The target is the quinol monooxygenase YgiN from Chitinophagaceae: MKKVLVRYKVKADKVTENETLVKEVYKQLNENKIDGFHYCTFKLGDGVSFVHIAFADTEEANTAFSNLPAFKNFQANIKDRCEELPVASPVTIIGSSDFQVI

The starting binder was this nanobody (VHH): QVQLVESGGGSVQAGGSLRLSCVASGDIPSIAVYGWFRQAPGKEREGVAALSVFFLNSYYADSVKGRFTVSLDNAKNTVYLQMNSLKPEDTALYYCAASNYGDEPTIDPKDYDYWGQGTQVTVSA

Here is the predicted structure of the unmutated complex.
């Protein structure tokens, strides 16, 4: 089981491109759901920083997400879009209450 | 410059498990991707698994999916390959590799800049 938080900051002129790439990831995930994979993306209040949380219950779920074409497109050239490169942190859930996001 | 040192190889019977370790040293912040490769006698080097430092997402060769797991311990600058349900065809010299540039995990050896010396894995029937 893998639980990861990723934070990065994009260049101001790359924000729209980054959001478009992220939205395509969610389009593919919603069309072809991956059992045991949980994913959420936030744009922070500064308008340029992003946080992704990714929980995979199984290695199969993790692999399926990694092979998702929209995710590969999102990853491509990420260095060139970022003012601050992604930092991935393994996490442990300490608590959760009434968490419903749409 | 980056140096990679593999360890954890050895001999096991089919169905057994081994965990390989690769300790990275030198310019660690520049590493974007780690990969594991293997070469059996008389065969070409082939990719086994890879891991993106940026997202901790991974990619596996079809022959090892579900049996092998790649992981990273950033505090120890160590990448691991957990090998379960080993088969005689997994017998090979296993190499750790690292790339300064890369957007996604890849098992193409041409994408890698730094290589270890290898650690031998032998799986008997």
């Amino acid at each position: 089981m893998k639980k990861v938080l990723v934070r990065y900051k994009v260049k101001a002129d790359k924000v729209t491109e980054n959001e478009t790439l992220v939205k395509e990831v969610y389009k593919q995930l919603n069309e072809n759901k991956i059992d045991g994979f949980h994913y959420c993306t936030f744009k922070l209040g500064d308008g340029v920083s992003f946080v992704h949380i990714a929980f995979a219950d199984t290695e199969e779920a993790n692999t399926a997400f990694s092979n998702l074409p929209a995710f590969k497109n999102f990853q491509a050239n990420i260095k060139d879009r970022c003012e601050e490169l992604p930092v991935a942190s393994p996490v442990t859930i300490i608590g959760s209450s009434d968490f419903q996001v749409i | 410059q980056v140096q990679l040192v593999e360890s954890g190889g050895g001999s096991v019977q089919a169905g057994g498990s081994l965990r390989l370790s690769c300790v990275a040293s030198g310019d660690i912040p520049s590493i974007a991707v780690y990969g594991w490769f293997r070469q059996a006698p008389g065969k070409e080097r082939e990719g086994v698994a890879a891991l993106s430092v940026f997202f901790l997402n991974s990619y596996y060769a079809d022959s090892v999916k579900g049996r092998f797991t790649v992981s990273l311990d950033n505090a120890k600058n160590t990448v691991y390959l957990q090998m379960n349900s080993l088969k005689p065809e997994d017998t090979a010299l296993y190499y750790c590799a690292a790339s300064n540039y890369g957007d996604e995990p890849t098992i193409d050896p041409k994408d890698y800049d730094y290589w270890g010396q290898g650690t031998q894995v032998t799986v008997s029937a």

The site combined target strand residues (K2, V4, V6, A88, P90), helical residues (including E59, F71, F74, Q75, I78 and K79) and the loop residues L85 and P86. The binder's CDR2 laid F54, F55 and L56 against the hydrophobic part, while its N57 and S58 hydrogen-bonded to target Q75 and E59, respectively. In CDR3, N100 and D103 reached the target stretch from Q75 to K79. Numbering is sequential along each chain and follows no antibody scheme. All structures and effects here were computed, and none was confirmed by experiment.

## Step 1: S52T and E104Q

Binder S52 in CDR2 only grazed target Q75, and E104 in CDR3 lightly brushed target K72 and Q75. Together, S52T and E104Q were predicted to be neutral, so the starting design stayed. Q104 rested against target K72, while T52 made no consistent contact. These conservative substitutions probably sat too far toward the edge of the interface to matter.

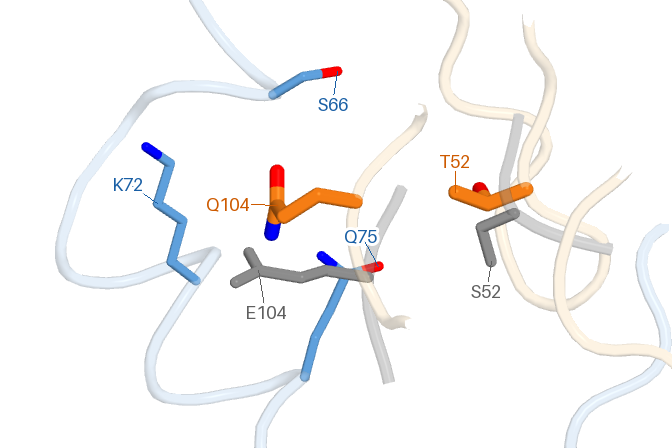
Binder substitutions E104Q and S52T with target S66, K72 and Q75, showing old side chains in gray, new ones in orange and target residues in blue. Only one of the repeated predictions is pictured each time, with dashes for its possible hydrogen bonds; the description keeps to bonds found in a majority of the models.

## Step 2: S52R, N57P, Y101D and G102P

Of the four binder residues replaced, N57 was the most involved, lying against target F71 and hydrogen-bonding to Q75. S52 was marginal, and CDR3 residues Y101 and G102 had no lasting contacts. The variant underperformed badly in silico and was dropped. It could not be placed reliably on the target. Two prolines may have distorted the loops, or the arginine may have crowded CDR2, but their effects could not be separated.

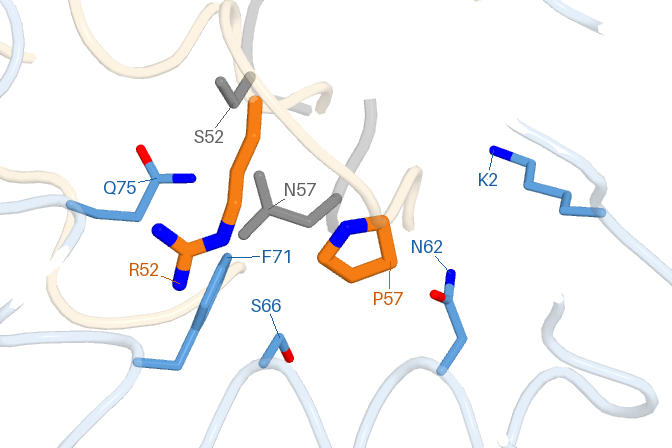
Binder N57P and S52R with target K2, N62, S66, F71 and Q75.

## Step 3: L56M, S58T, G102N and P105H

Binder L56 covered target V4, A88 and P90 and made a backbone hydrogen bond to K2, while S58 bonded to target E59. In CDR3, G102 had no regular partner and P105 skimmed target Q75. The predicted effect of replacing all four was positive, and this became the best design so far.

M56 kept its predecessor's contacts except target P90 and added a backbone bond to target N62. T58 hydrogen-bonded to target E59 and N62, leaned on E59, and made a backbone bond to S66. Binder N102 bonded to target Q75, whereas H105 found no partner. Nearby, binder F55 traded target Q75 for H52, binder Y59 met target S66, and binder D103 lost its backbone bond to Q75. The richer polar network plausibly helped, though no single substitution could be credited.

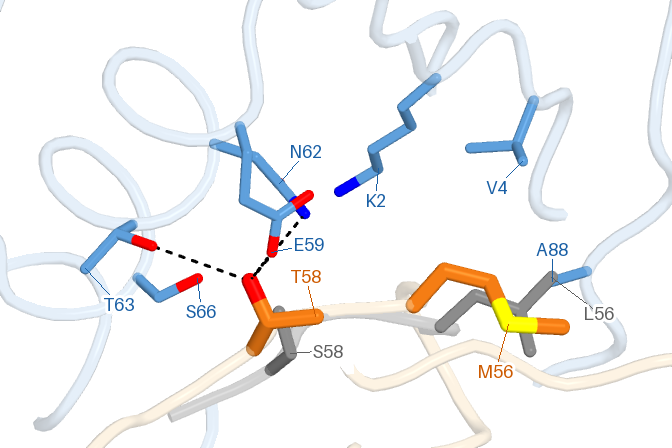
Binder L56M and S58T with target K2, V4, E59, N62, T63, S66 and A88.

## Step 4: S52T, F55I, N57G and Y59D

Binder F55 sat among target V6, Y8, H52, F71, F74, I78 and P86. Binder N57 bonded to target S66 and Q75, Y59 rested on target S66, and S52 still grazed Q75. The four substitutions left the design about level in silico, and none was kept.

The binder shifted on the target. I55 now met target A54, F65 and F71, while binder F54 took over target V6, Y8 and H52. D59 bonded to target N67, and G57 made only faint contacts. One phenylalanine apparently stood in for another, suggesting that this pocket favored an aromatic ring.

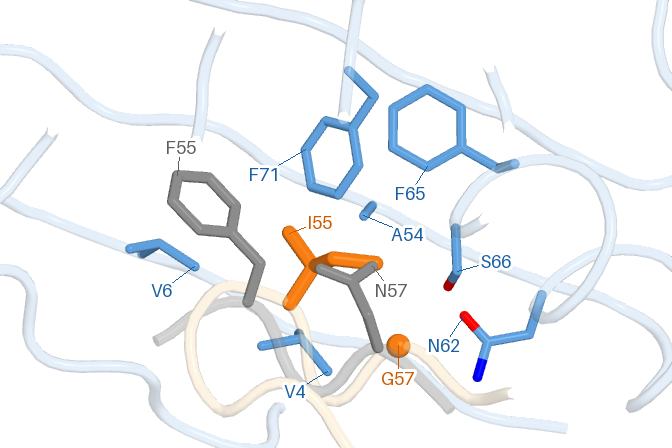
Binder F55I and N57G with target V4, V6, A54, N62, F65, S66 and F71.

## Step 5: N57K, Y59W, Y101K and N102Q

Binder N57 lay against target S66 and F71 and bonded to S66 and Q75. Y59 touched target S66, N102 bonded to target Q75, and Y101 had no stable contact. This set was predicted to be strongly deleterious and was discarded. No dependable binding geometry emerged. Larger side chains at 57 and 59 may have crowded the target helices, and two added lysines may have suited a lysine-bearing site poorly.

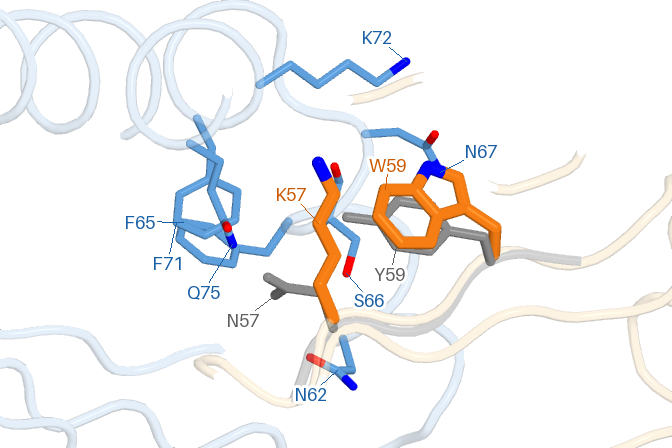
Binder N57K and Y59W, overlaid on the earlier design's pose, with target N62, F65, S66, N67, F71, K72 and Q75.

## Step 6: M56F and N57S

Binder M56 lay over target V4 and A88, with backbone bonds to K2 and N62, and its neighbor N57 bridged target S66 and Q75. With M56F and N57S, the variant outperformed the best design so far in silico and replaced it.

F56 retained target V4, A88 and the backbone bond to N62, while S57 made only glancing contacts. Target Q75 gained a hydrogen bond from binder S52 and contact with binder F55. A rigid ring may have covered the strand surface better, and a smaller residue at 57 may have let CDR2 settle. Neither was tested alone.

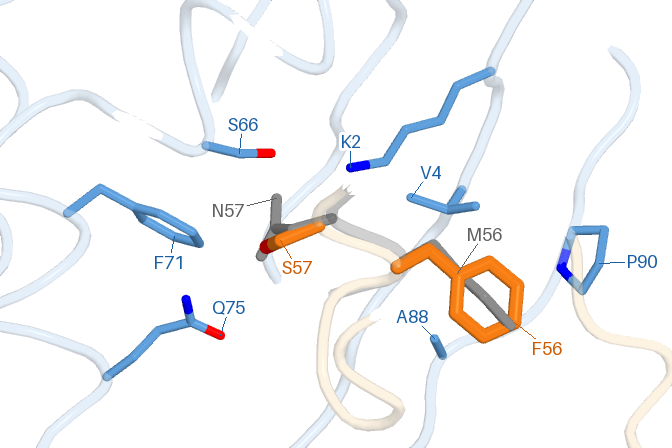
Binder N57S and M56F with target K2, V4, S66, F71, Q75, A88 and P90.

## Step 7: S52N, V53E, F54N and T58S

Binder F54 nestled against target I78, K79, L85 and P86, and T58 hydrogen-bonded to target E59, N62 and T63. S52 bonded to target Q75, while V53 hardly reached target A88. The predicted effect was large and negative, so nothing carried forward. The variant had no trustworthy pose. Making two hydrophobic residues polar probably weakened the nonpolar face of CDR2, although the other substitutions may have contributed.

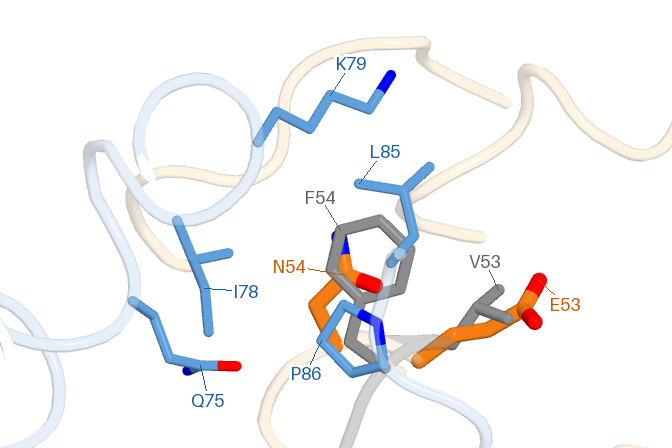
Binder F54N and V53E, overlaid on the earlier design's pose, with target Q75, I78, K79, L85 and P86.

## Step 8: F55M and S57I

Binder F55 filled the pocket around target V6, H52, F71, F74 and I78, whereas S57 only brushed target K2, N62, S66, F71 and Q75. In silico, the F55M and S57I pair underperformed by a wide margin and was rejected. Its placement was too uncertain to assign contacts. Losing the ring, adding branched bulk at 57, or both could have been responsible.

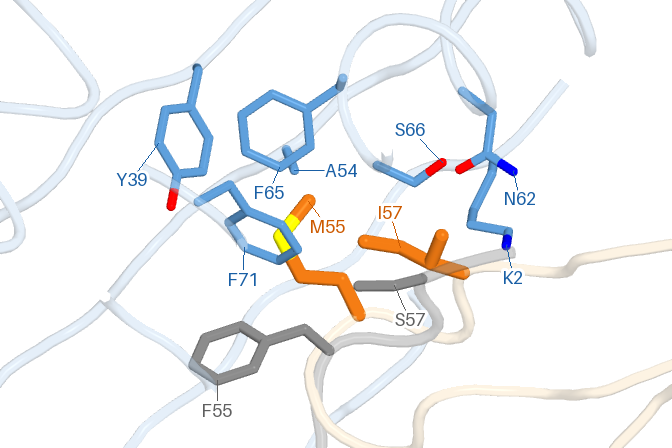
Binder F55M and S57I with target K2, Y39, A54, N62, F65, S66 and F71.

## Step 9: S57E

S57E changed only the binder serine that sat loosely among target K2, N62, S66, F71 and Q75. It was predicted to be highly deleterious, and serine stayed. E57 did press against target S66 and F71, so closer contact was not enough. A likely explanation is that a longer, charged side chain fitted this confined spot poorly, giving up water without gaining a salt bridge.

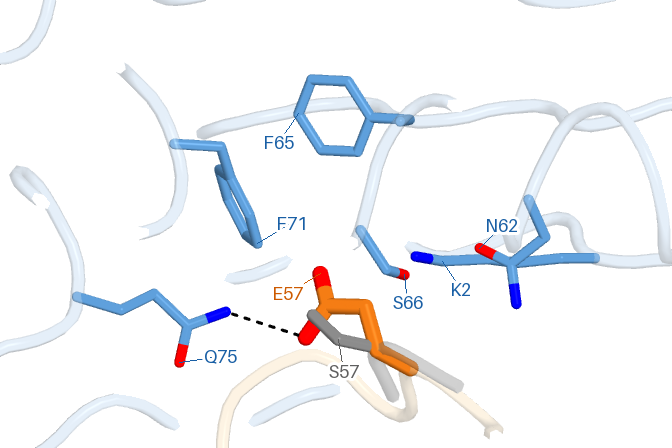
Binder S57E with target K2, N62, F65, S66, F71 and Q75.

## Step 10: S57V and Y59W

Alongside the lightly engaged binder S57, this step replaced Y59, which lay on target S66 and N67 and hydrogen-bonded to Q75 and the S66 backbone. The predicted effect was sharply negative, and both were left as they had been. No reliable complex was modelled. Valine may have been too bulky at 57, and tryptophan may have been unable to reproduce the tyrosine's hydrogen bonds.

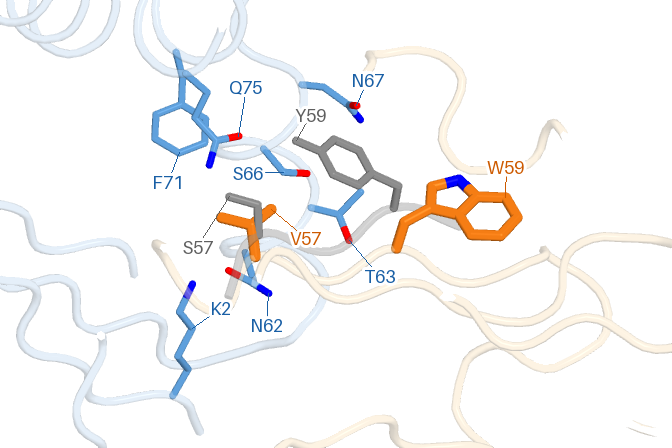
Binder S57V and Y59W with target K2, N62, T63, S66, N67, F71 and Q75.

## Step 11: N100K

Binder N100 in CDR3 made a backbone hydrogen bond to target K79. N100K greatly underperformed in silico and was not kept. The bond disappeared, K100 only skimmed target P86, and binder F54 lost contact with target L85. Repulsion between the new lysine and target K79 may have displaced this edge of the interface.

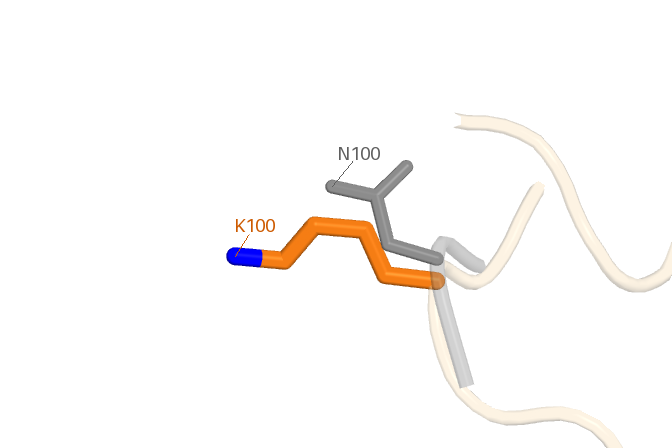
Binder N100K, with the old binder overlaid on the new pose and no target residue near enough to draw.

## Step 12: F56K

Binder F56 covered target V4 and A88 and made a backbone bond to N62. Lysine here was predicted to be severely deleterious, so F56 remained. The variant lacked a credible pose. Leucine, methionine and phenylalanine had all been accommodated at 56, which suggests that this patch needed a hydrophobic partner. A positive charge near target K2 may have added to the cost.

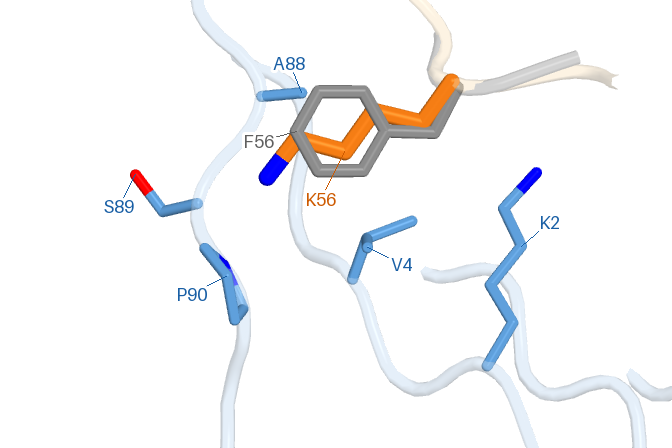
Binder F56K, overlaid on the earlier design's pose, with target K2, V4, A88, S89 and P90.

## Step 13: T58Q

Binder T58 hydrogen-bonded to target E59, N62 and T63, with a backbone bond to S66. T58Q had a strongly negative predicted effect and was set aside. Q58 kept target N62 and S66 but lost E59 and T63. Binder Y60 also lost its bond to target E59, and F54 its contact with target K79, while F56 reached target P90 but gave up its bond to N62. Glutamine was probably too long for the compact network around threonine.

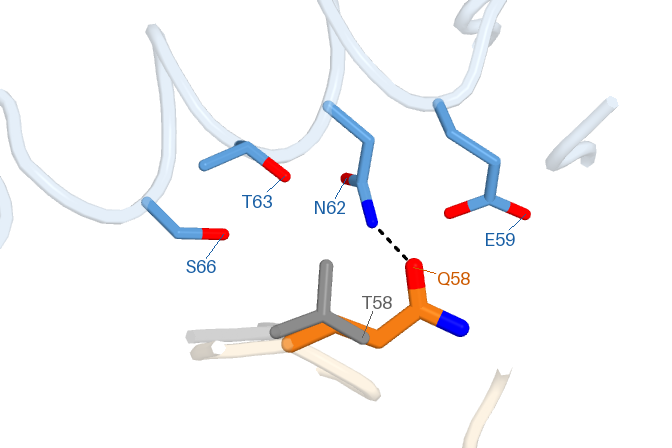
Binder T58Q with target E59, N62, T63 and S66.

## Step 14: S52G

S52G removed the side chain of a binder residue that hydrogen-bonded to target Q75. It was predicted to be beneficial, making this the best design so far. G52 had no persistent target contact, so the contacts did not explain the gain. Glycine may have given CDR2 extra room or backbone freedom.

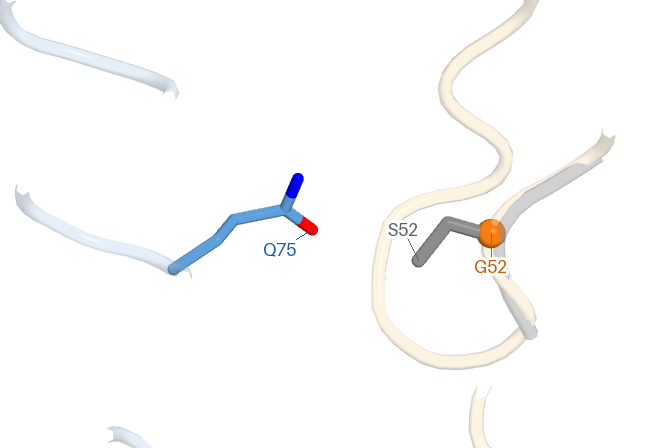
Binder S52G with target Q75.

## Step 15: F54Y

F54Y added a hydroxyl to the binder ring lying against target I78, K79, L85 and P86. The predicted effect was neutral, and phenylalanine was retained. Y54 held on to target I78 and P86 but not K79 or L85. Aromatic contact with the first two may have been what mattered most here.

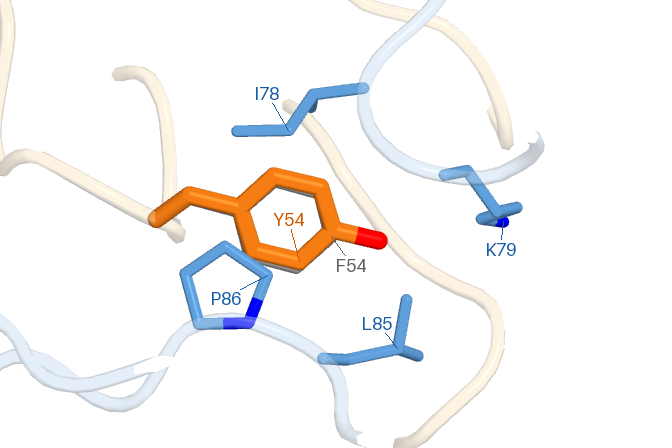
Binder F54Y with target I78, K79, L85 and P86.

## Step 16: D103N and K110A

Neither D103 nor K110, both in the binder's CDR3, consistently touched the target in the best design so far. Replacing them was predicted to be very deleterious, and the pair was dropped. No well-defined pose resulted. The contacts offered no explanation, though either charge might have helped shape the loop.

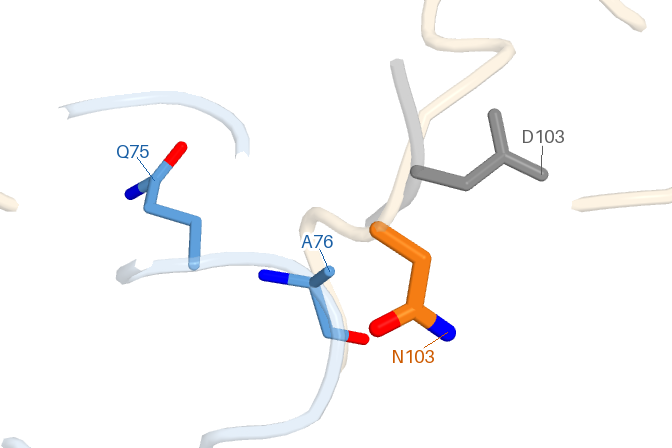
Binder D103N with target Q75 and A76.

## Step 17: D103N

Here D103N was made alone, removing the charge from a binder residue with no stable target partner. It too underperformed heavily in silico, so aspartate stayed. Again the binder could not be placed with confidence. D103N was therefore enough to cause a large loss without K110A. An indirect role in CDR3 conformation, or long-range attraction to the target's lysines, is possible but unproven.

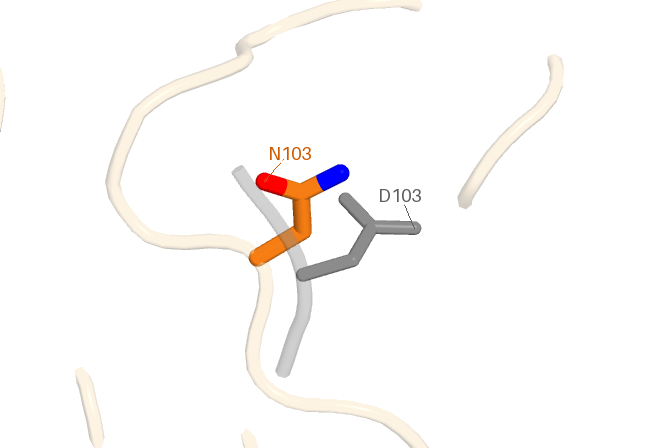
Binder D103N, overlaid on the earlier design's pose, with no target residue near enough to draw.

## The resulting design and what the target favors

The overall best was the design from step 14: QVQLVESGGGSVQAGGSLRLSCVASGDIPSIAVYGWFRQAPGKEREGVAALGVFFFSTYYADSVKGRFTVSLDNAKNTVYLQMNSLKPEDTALYYCAASNYNDEHTIDPKDYDYWGQGTQVTVSA

It carried S52G, L56F, N57S, S58T, G102N and P105H, and it far outperformed the starting nanobody in silico, with a confidently predicted interface.

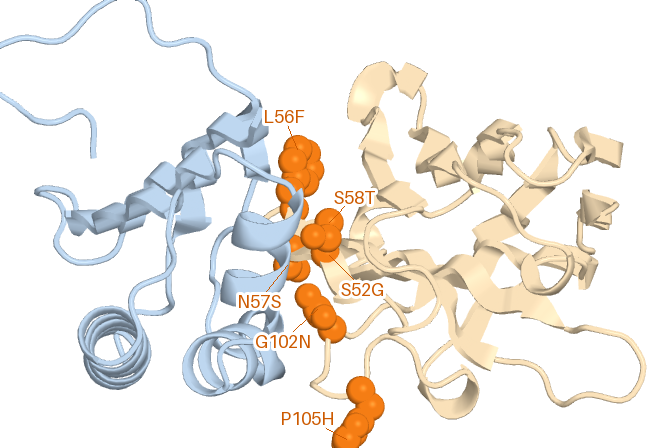
The whole final complex, with the target in pale blue, the binder in pale orange and side chains that differ from the start as orange spheres.

The predictions favor a CDR2 with three consecutive hydrophobic residues, here all aromatic. Binder F54 lies on target I78, K79, L85 and P86, and tyrosine is tolerated in its place. F55 fills the pocket around target V6, Y8, H52, F71 and F74, and F56 covers target V4 and A88.

Around that core they favor a compact polar network. Binder T58 bonds to target E59, N62, T63 and S66, supported by framework Y60 on target E59. Binder Y59 and N102 bond to target Q75, while S30 in CDR1 and N100 make backbone bonds to target K79.

They also favor small residues at binder positions 52 and 57, and aspartate at 103 despite its lack of direct contact. The clearest things to avoid, each tested alone, are lysine at 56 or 100, glutamate at 57, glutamine at 58 and asparagine at 103. Proline, lysine or branched side chains at 57, tryptophan at 59, and glutamate at 53 with asparagine at 54 are also suspect, although they were predicted to be deleterious only in combinations.